User: How can a small protein hold on to a surface crowded with arginine and lysine, whose flexible, charged side chains are already comfortable in water? The target is a ParB N-terminal domain-containing protein from Aeromonas.

Target sequence: MHFSNNYEVELVLVSSLKHIERFSAKRARWLANRIKKDGVWRVPLALDHEHNLVLDGQHRMEAAKLLGLSHVPVIRYNYAKLNIRSLRKKYFFNWAIVSERALKGDIYPYKTVKHYFPEDSTHQCHILLSELVL

Starting minibinder: MKKLKLEDLDSKEGDEIFQELEDEYALELGLNPFEYEEDDDKKIDEKVNYDDLEKYIEKKLKER

In silico complex, binder last:
């Protein structure tokens, strides 16, 4: 009945990440300042298994760039097994459609794709920012 | 017992609460978070002052 913990945190190059939707530059700056003040990265980004698509953490991705970090903590998911929902009436998609658009650089507007992650996969880390630079 | 603070929102659960409060704040500014247009990230950047949003969030967290 109990599964082993398959959702390990790994460090991934910031330059390898791909957005799936647009983001707020102001929110990214605000978040970067909070993370800098804290000195510790606490929330891993959610990536797909195959393409380093950021399923959750668009603003954290940009905050890492603003902070000059080389790496960020992430957890990988099998995208095909996640439940997703459109937050906008005019967009209909599944994981494959979202992935295809992201790989072509034709991402969705801000606040479009909602993902639902397994409860046992959502955990924090405690990684010093000094450990996230080359 | 301490109430949830802004720094406690740096978690998956906290992200959802932040999203709810940001959406409420956007509605107060005349934006529609359920029918965002293609350029809404620019509108958010123009209308939202994140220092004011921070104060709004702190107020709402005390009410919870």
């Amino acid at each position: 009945m109990h599964f082993s913990n398959n959702y390990e945190v790994e460090l991934v190059l910031v330059s390898s990440l791909k957005h799936i939707e647009r983001f707020s530059a102001k929110r990214a700056r605000w978040l970067a300042n909070r993370i800098k003040k804290d000195g510790v990265w606490r929330v891993p980004l959610a990536l797909d298994h195959e393409h380093n698509l950021v399923l959750d953490g668009q603003h954290r991705m940009e905050a890492a760039k603003l902070l000059g970090l080389s790496h960020v903590p992430v957890i990988r998911y099998n995208y095909a097994k996640l439940n997703i929902r459109s937050l906008r009436k005019k967009y209909f998609f599944n994981w494959a459609i979202v992935s295809e658009r992201a790989l072509k650089g034709d991402i969705y507007p801000y606040k479009t794709v909602k993902h639902y992650f397994p409860e046992d996969s959502t955990h924090q880390c405690h990684i010093l920012l000094s450990e996230l630079v080359l | 017992m301490k109430k949830l603070k802004l720094e406690d929102l740096d978690s998956k659960e906290g992200d959802e609460i932040f999203q709810e409060l940001e959406d409420e704040y956007a509605l107060e500014l005349g934006l529609n978070p359920f029918e965002y247009e293609e350029d809404d990230d620019k509108k958010i950047d123009e209308k939202v002052n994140y220092d004011d949003l921070e104060k709004y969030i702190e107020k709402k967290l005390k009410e919870r």

Model: It has to repay the cost of displacing that water, and the starting design has no reliably predicted binding mode. All structures and binding effects here are computational estimates that only experiments could confirm.

User: What do Asp10Leu in the binder's first helix and Asp23Glu in its second do?

Model: Predicted affinity is about the same, so the starting design stays. Leu10 rests against target Arg34, Ile35 and Asp38, while Glu23 only grazes target Lys111.

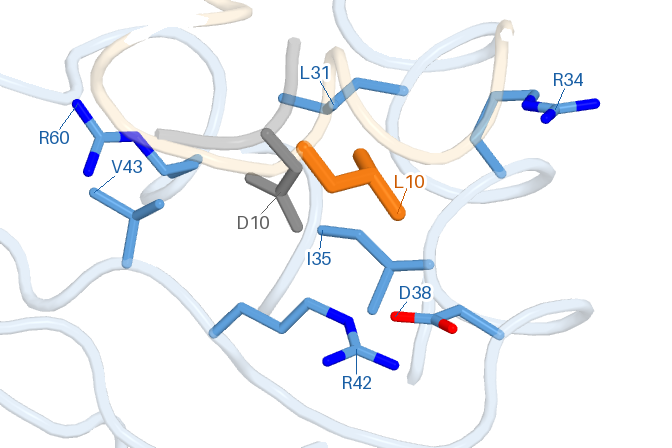
Asp10Leu near target Arg34, Ile35 and Asp38, with the old side chain gray, the new one orange and target residues blue. Here and below, any dashes link polar atoms that lie close in one sampled model; only those that persist from model to model count as bonds in the text.

User: What about Gln19Met and Glu22Pro in helix 2, with Phe34Tyr and Glu37Gln in the following loop?

Model: They are predicted to be damaging and are dropped. No dependable binding mode emerges to explain why. Proline may disturb the helix, but its effect is not isolated.

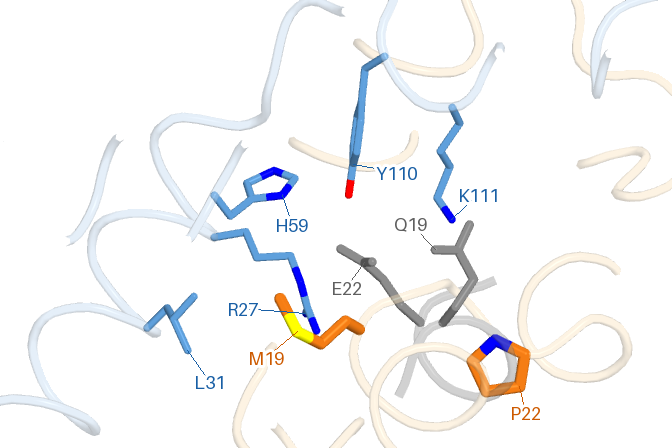
Gln19Met and Glu22Pro, with target Arg27, Tyr110 and Lys111.

User: And Asp10Glu, with Phe34Met and Tyr36His in the loop and Ile44Val in helix 3?

Model: The set is predicted to be tolerated, without benefit. Glu10 touches target Leu31 and forms a salt bridge with Arg34, but repulsion from nearby target Asp38 may offset that. Met34 and His36 merely brush target Leu87 and Arg88, respectively, and Val44 makes no lasting contact.

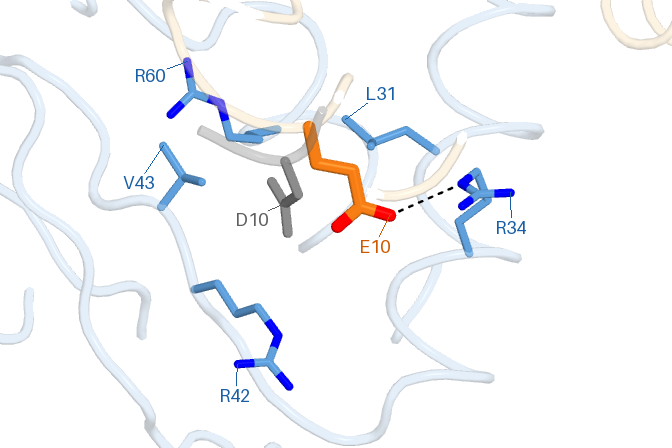
Asp10Glu beside target Leu31 and Arg34.

User: How do Glu7Asp, Gln19His, Glu38Ile and Asp41Glu fare, spread over the binder's first three helices and the loop?

Model: Predicted affinity is lower than for the starting design, which remains. Neither can be placed reliably on the target, so contacts offer no explanation.

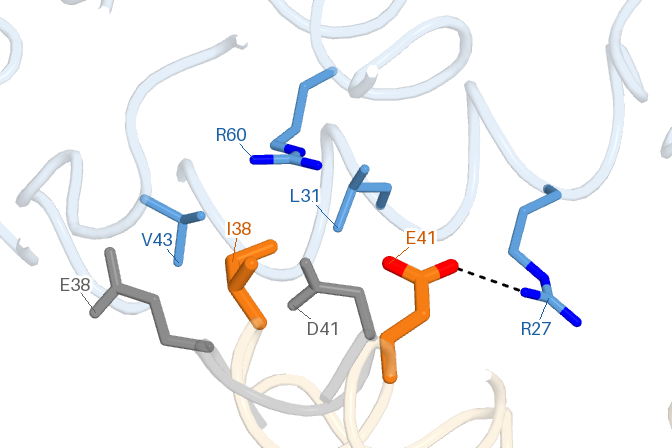
Asp41Glu and Glu38Ile near target Arg27, Leu31 and Arg60, with the old binder laid onto the new pose.

User: What does Leu27Glu in binder helix 2 do alone?

Model: It leaves predicted affinity essentially unchanged and is not kept. The new glutamate finds no steady partner on the target.

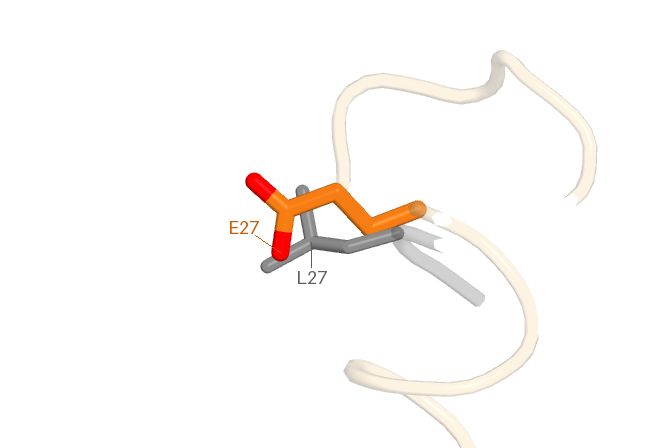
Leu27Glu, with no target residue close enough to draw.

User: And Tyr50Met, in the loop before binder helix 4?

Model: It is predicted to be neutral. Trading an aromatic ring for a flexible thioether leaves the binding mode unresolved.

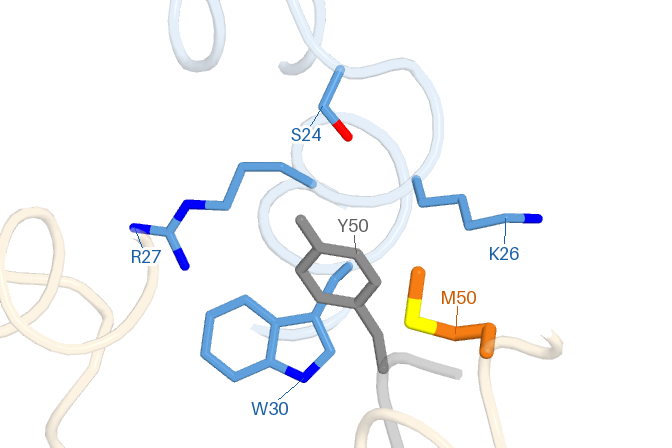
Tyr50Met with target Lys26, Arg27 and Trp30.

User: What if Glu37Asp shortens an acidic side chain in the binder's earlier loop?

Model: Predicted affinity hardly moves. The charge is the same, and the binder's placement is still uncertain.

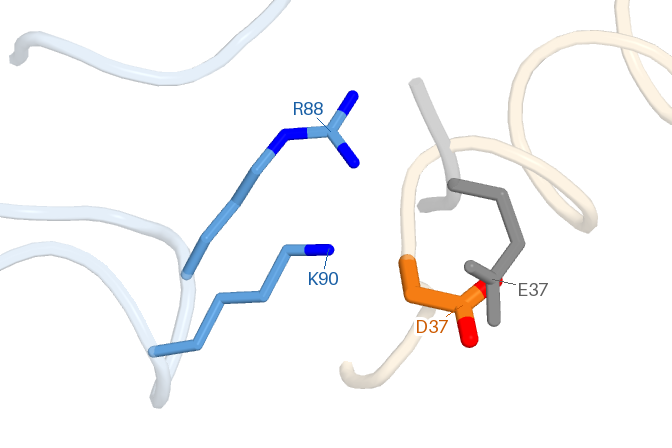
Glu37Asp with target Arg88 and Lys90.

User: What about removing a charge from helix 2 with Asp15Asn?

Model: This is predicted to be tolerated, with no gain. Asn15 forms a hydrogen bond with target Arg27, but the starting sequence is still the best design so far.

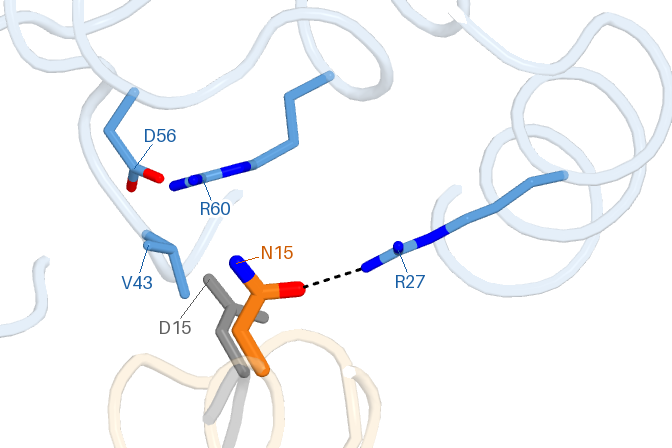
Asp15Asn near target Arg27 and Asp56.

User: What happens when the binder combines Asp10Leu, Phe18Leu, Leu27Glu and Glu38Asp?

Model: Predicted affinity is far higher, and all four carry forward in the best design so far. The binder now has a defined placement. Leu10 lies against target Arg34, Ile35 and Asp38, and Leu18, in helix 2, against target Arg27. In the loop, binder Asp38 makes a backbone hydrogen bond to target Arg88 and a salt bridge with Lys90. Glu27 has no steady contact.

Leucine plausibly suits the hydrocarbon stems of these arginines. Yet Leu10 made the same contacts earlier without a gain, and Leu27Glu alone was neutral, so the credit belongs to the combination.

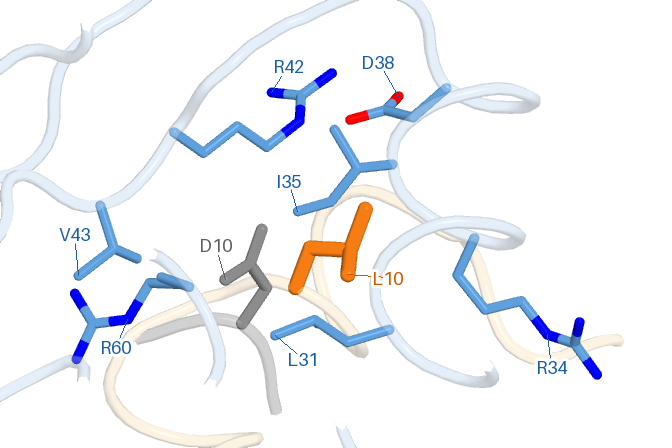
Asp10Leu among target Leu31, Arg34, Ile35 and Asp38.

User: From there, what do Glu7Asp and Leu10His do in helix 1?

Model: They are predicted to destabilize the complex severely and are discarded. Glu7 lay against target Arg42; Asp7 forms a salt bridge with it, but also presses against the like-charged target Asp38. His10 touches target Ile35 and Arg42 and hydrogen-bonds to Asp38, giving up leucine's contact with Arg34.

Binder Leu6 also loses target Asp38, and binder Lys12 loses its salt bridge to target Asp56. The new polar contacts may be poor compensation for the lost packing.

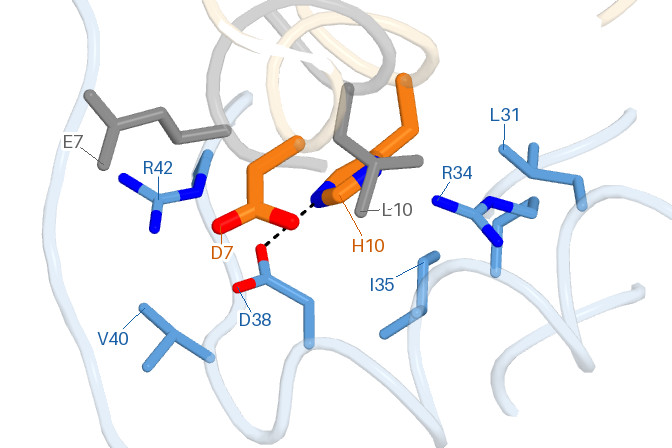
Leu10His and Glu7Asp near target Arg34, Asp38 and Arg42.

User: How does the binder respond to Leu18Asp alone?

Model: Predicted affinity is far lower, so leucine stays. Leu18 leaned on target Arg27, whereas the aspartate variant has no reliable placement at all. An acid beside arginine might look attractive, but this position appears to need nonpolar packing. Aspartate is also a poor helix former.

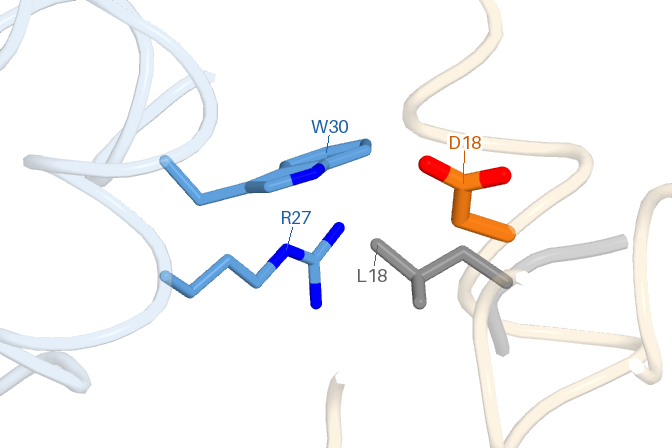
Leu18Asp near target Arg27 and Trp30, with the variant laid onto the earlier design's pose.

User: What about Glu54Asp in binder helix 4?

Model: The modelled interface improves, making this the best design so far. Asp54 keeps glutamate's salt bridge to target Arg34, packs against that residue and adds a hydrogen bond to target Trp30. The shorter side chain probably holds its carboxylate where it can serve both partners.

Elsewhere, binder Phe34 gains contact with target Arg85, and binder Ile57 with Trp30. Binder Asp15 loses both a salt bridge to target Arg27 and an unfavorable approach to target Asp56, while binder Glu22 stops packing against target Lys111, so the effect may not be purely local.

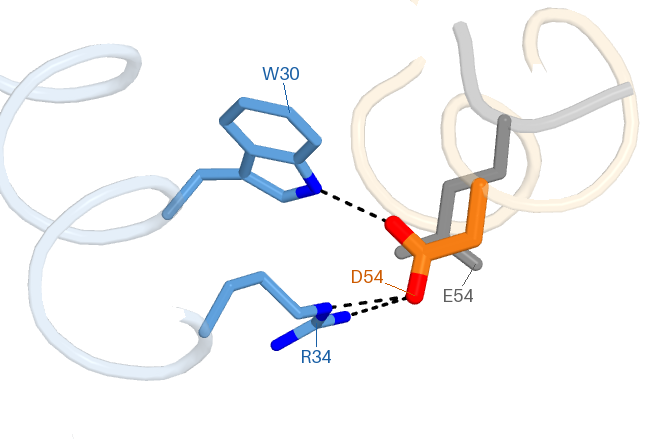
Glu54Asp beside target Trp30 and Arg34.

User: And Asp23Glu together with Tyr50Trp?

Model: The pair is predicted to be advantageous, and both join the best design so far. Binder position 23 has no steady contact before or after. Trp50 lies against target Lys26, Arg27 and Trp30, as tyrosine did, and its larger ring may cover them more fully, although no variant isolates it. Binder Tyr36 also gains a main-chain hydrogen bond with target Lys89, while Asp54 loses its packing against target Arg34.

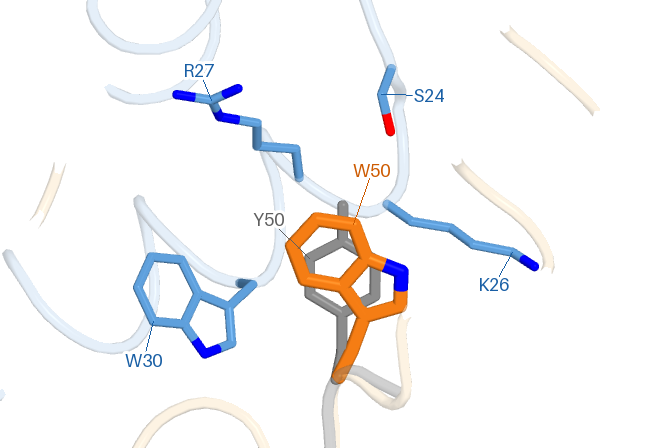
Tyr50Trp beside target Lys26, Arg27 and Trp30.

User: What follows from Lys12Asn in binder helix 2 and Glu37Asn in the loop?

Model: They are predicted to be highly damaging and are not kept. Lys12 formed a salt bridge with target Asp56, and Glu37 both packed and paired with target Lys89. With neutral amides there, the binding mode becomes uncertain, suggesting that at least one of these charge pairs matters.

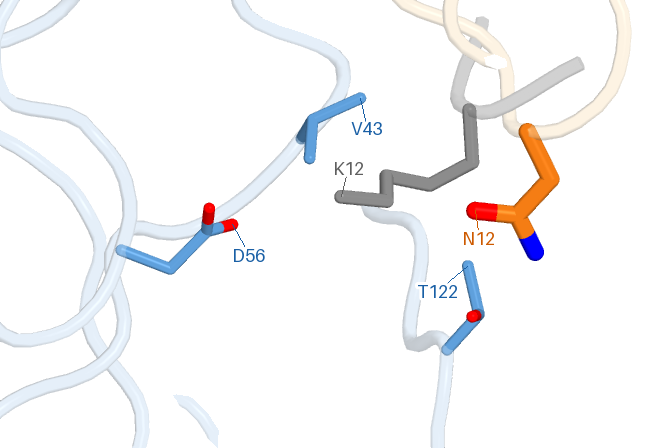
Lys12Asn near target Val43 and Asp56, with the variant laid onto the earlier design's pose.

User: Suppose Leu18Phe and Glu27Leu restore two starting residues, alongside Glu35Gly in the loop and Asp52Glu in helix 4?

Model: The modelled interface deteriorates sharply, and the variant is dropped. Phe18 reaches target Lys26 and Trp30 as well as Arg27, but the binder shifts. Gly35 loses glutamate's main-chain hydrogen bond with target Leu87 and its packing against Lys89. Despite some new contacts elsewhere, helix 1 gives up packing against target Lys37, Asp38 and Arg42. Binder positions 27 and 52 have no steady contact either way.

The bulkier ring may displace the binder, or glycine may loosen the loop; the causes cannot be separated.

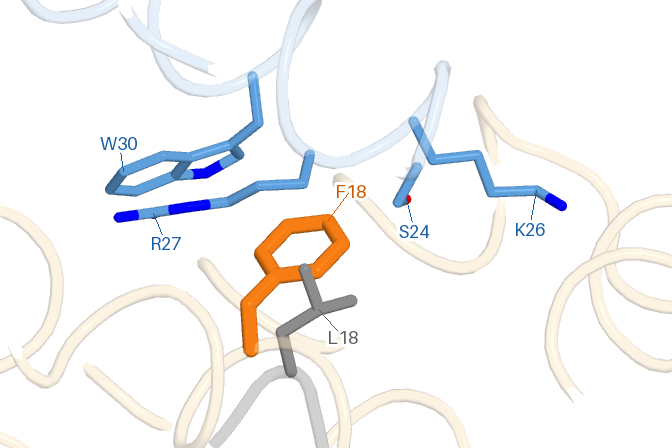
Leu18Phe near target Lys26, Arg27 and Trp30, with the old binder laid onto the new pose.

User: What about Leu18Arg with Asp45Asn in binder helix 3?

Model: Predicted affinity is much lower, so neither is retained. The binder sits differently: Arg18 leaves leucine's place at target Arg27 for target Tyr110, packing there and hydrogen-bonding to its backbone, close to the positive target Arg88. Asn45 loses aspartate's hydrogen bond to target Ser24. Both substitutions make the binder more positive, which probably suits this basic surface poorly.

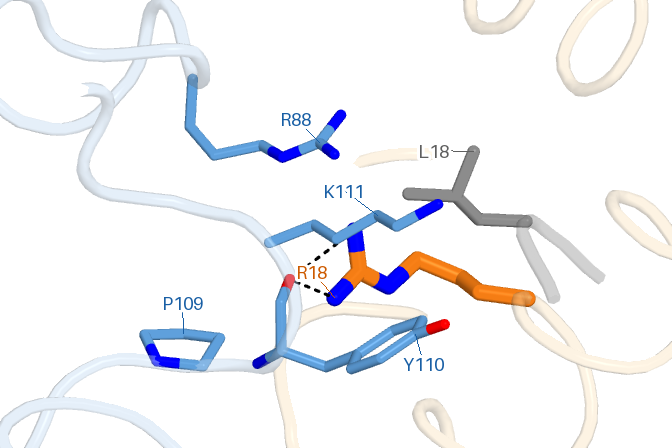
Leu18Arg near target Arg88 and Tyr110, with the old binder laid onto the new pose.

User: And Leu10Phe with Lys55Glu in binder helix 4?

Model: Together they are predicted to destabilize the complex greatly, and both are dropped. Phe10 keeps contact with target Arg34 but loses Ile35 and Asp38, and binder Leu6 comes away from target Arg34, Lys37 and Asp38. Position 55 has no steady contact in either form. A ring too bulky for helix 1 to settle is a plausible cause, though it is not isolated.

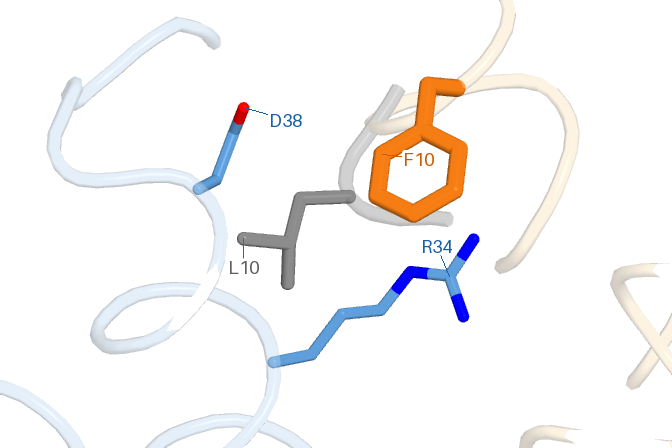
Leu10Phe near target Arg34 and Asp38, with the old binder laid onto the new pose.

User: Which design is best overall?

Model: It is the one carrying Asp10Leu, Phe18Leu, Asp23Glu, Leu27Glu, Glu38Asp, Tyr50Trp and Glu54Asp. Its predicted affinity is far higher than the starting design's, and its interface is modelled with confidence.

Final sequence: MKKLKLEDLLSKEGDEILQELEEEYAEELGLNPFEYEDDDDKKIDEKVNWDDLDKYIEKKLKER

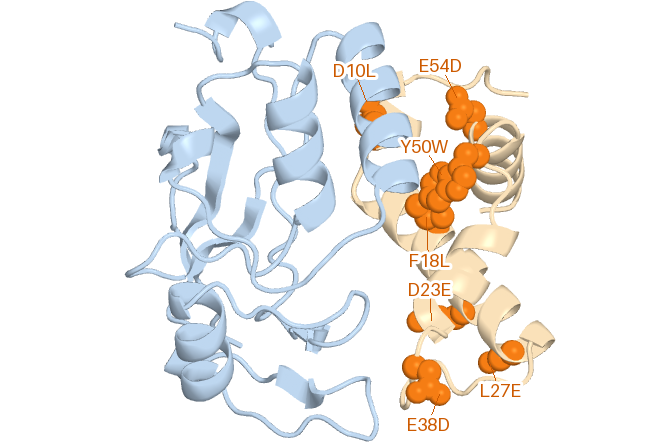
The final complex, with the target pale blue, the binder pale orange and side chains that differ from the start as orange spheres.

User: So what does this target want from a binder?

Model: The predictions favor fitted nonpolar packing, supported by complementary charges. Leucine suits binder position 10, against target Arg34, Ile35 and Asp38, and position 18, against target Arg27. Binder Leu6 extends that packing, while Leu9, Trp50, Leu53 and Ile57 gather around target Trp30. A large aromatic appears to suit position 50, and a short acid at 54 links target Trp30 and Arg34.

Around these, binder Glu7, Asp15, Glu22, Glu37 and Asp41 pair with the target's arginines and lysines, binder Lys12 pairs with target Asp56, and binder Asp45 hydrogen-bonds to target Ser24. Binder loop residues 35, 36 and 38 make backbone hydrogen bonds along target Leu87 to Lys89.

The predictions disfavor aspartate at binder position 18 most directly. From combined substitutions, they also argue against arginine or phenylalanine there, histidine or phenylalanine at 10, glycine at 35, proline in helix 2, and neutralizing the charges at 12, 37 and 45.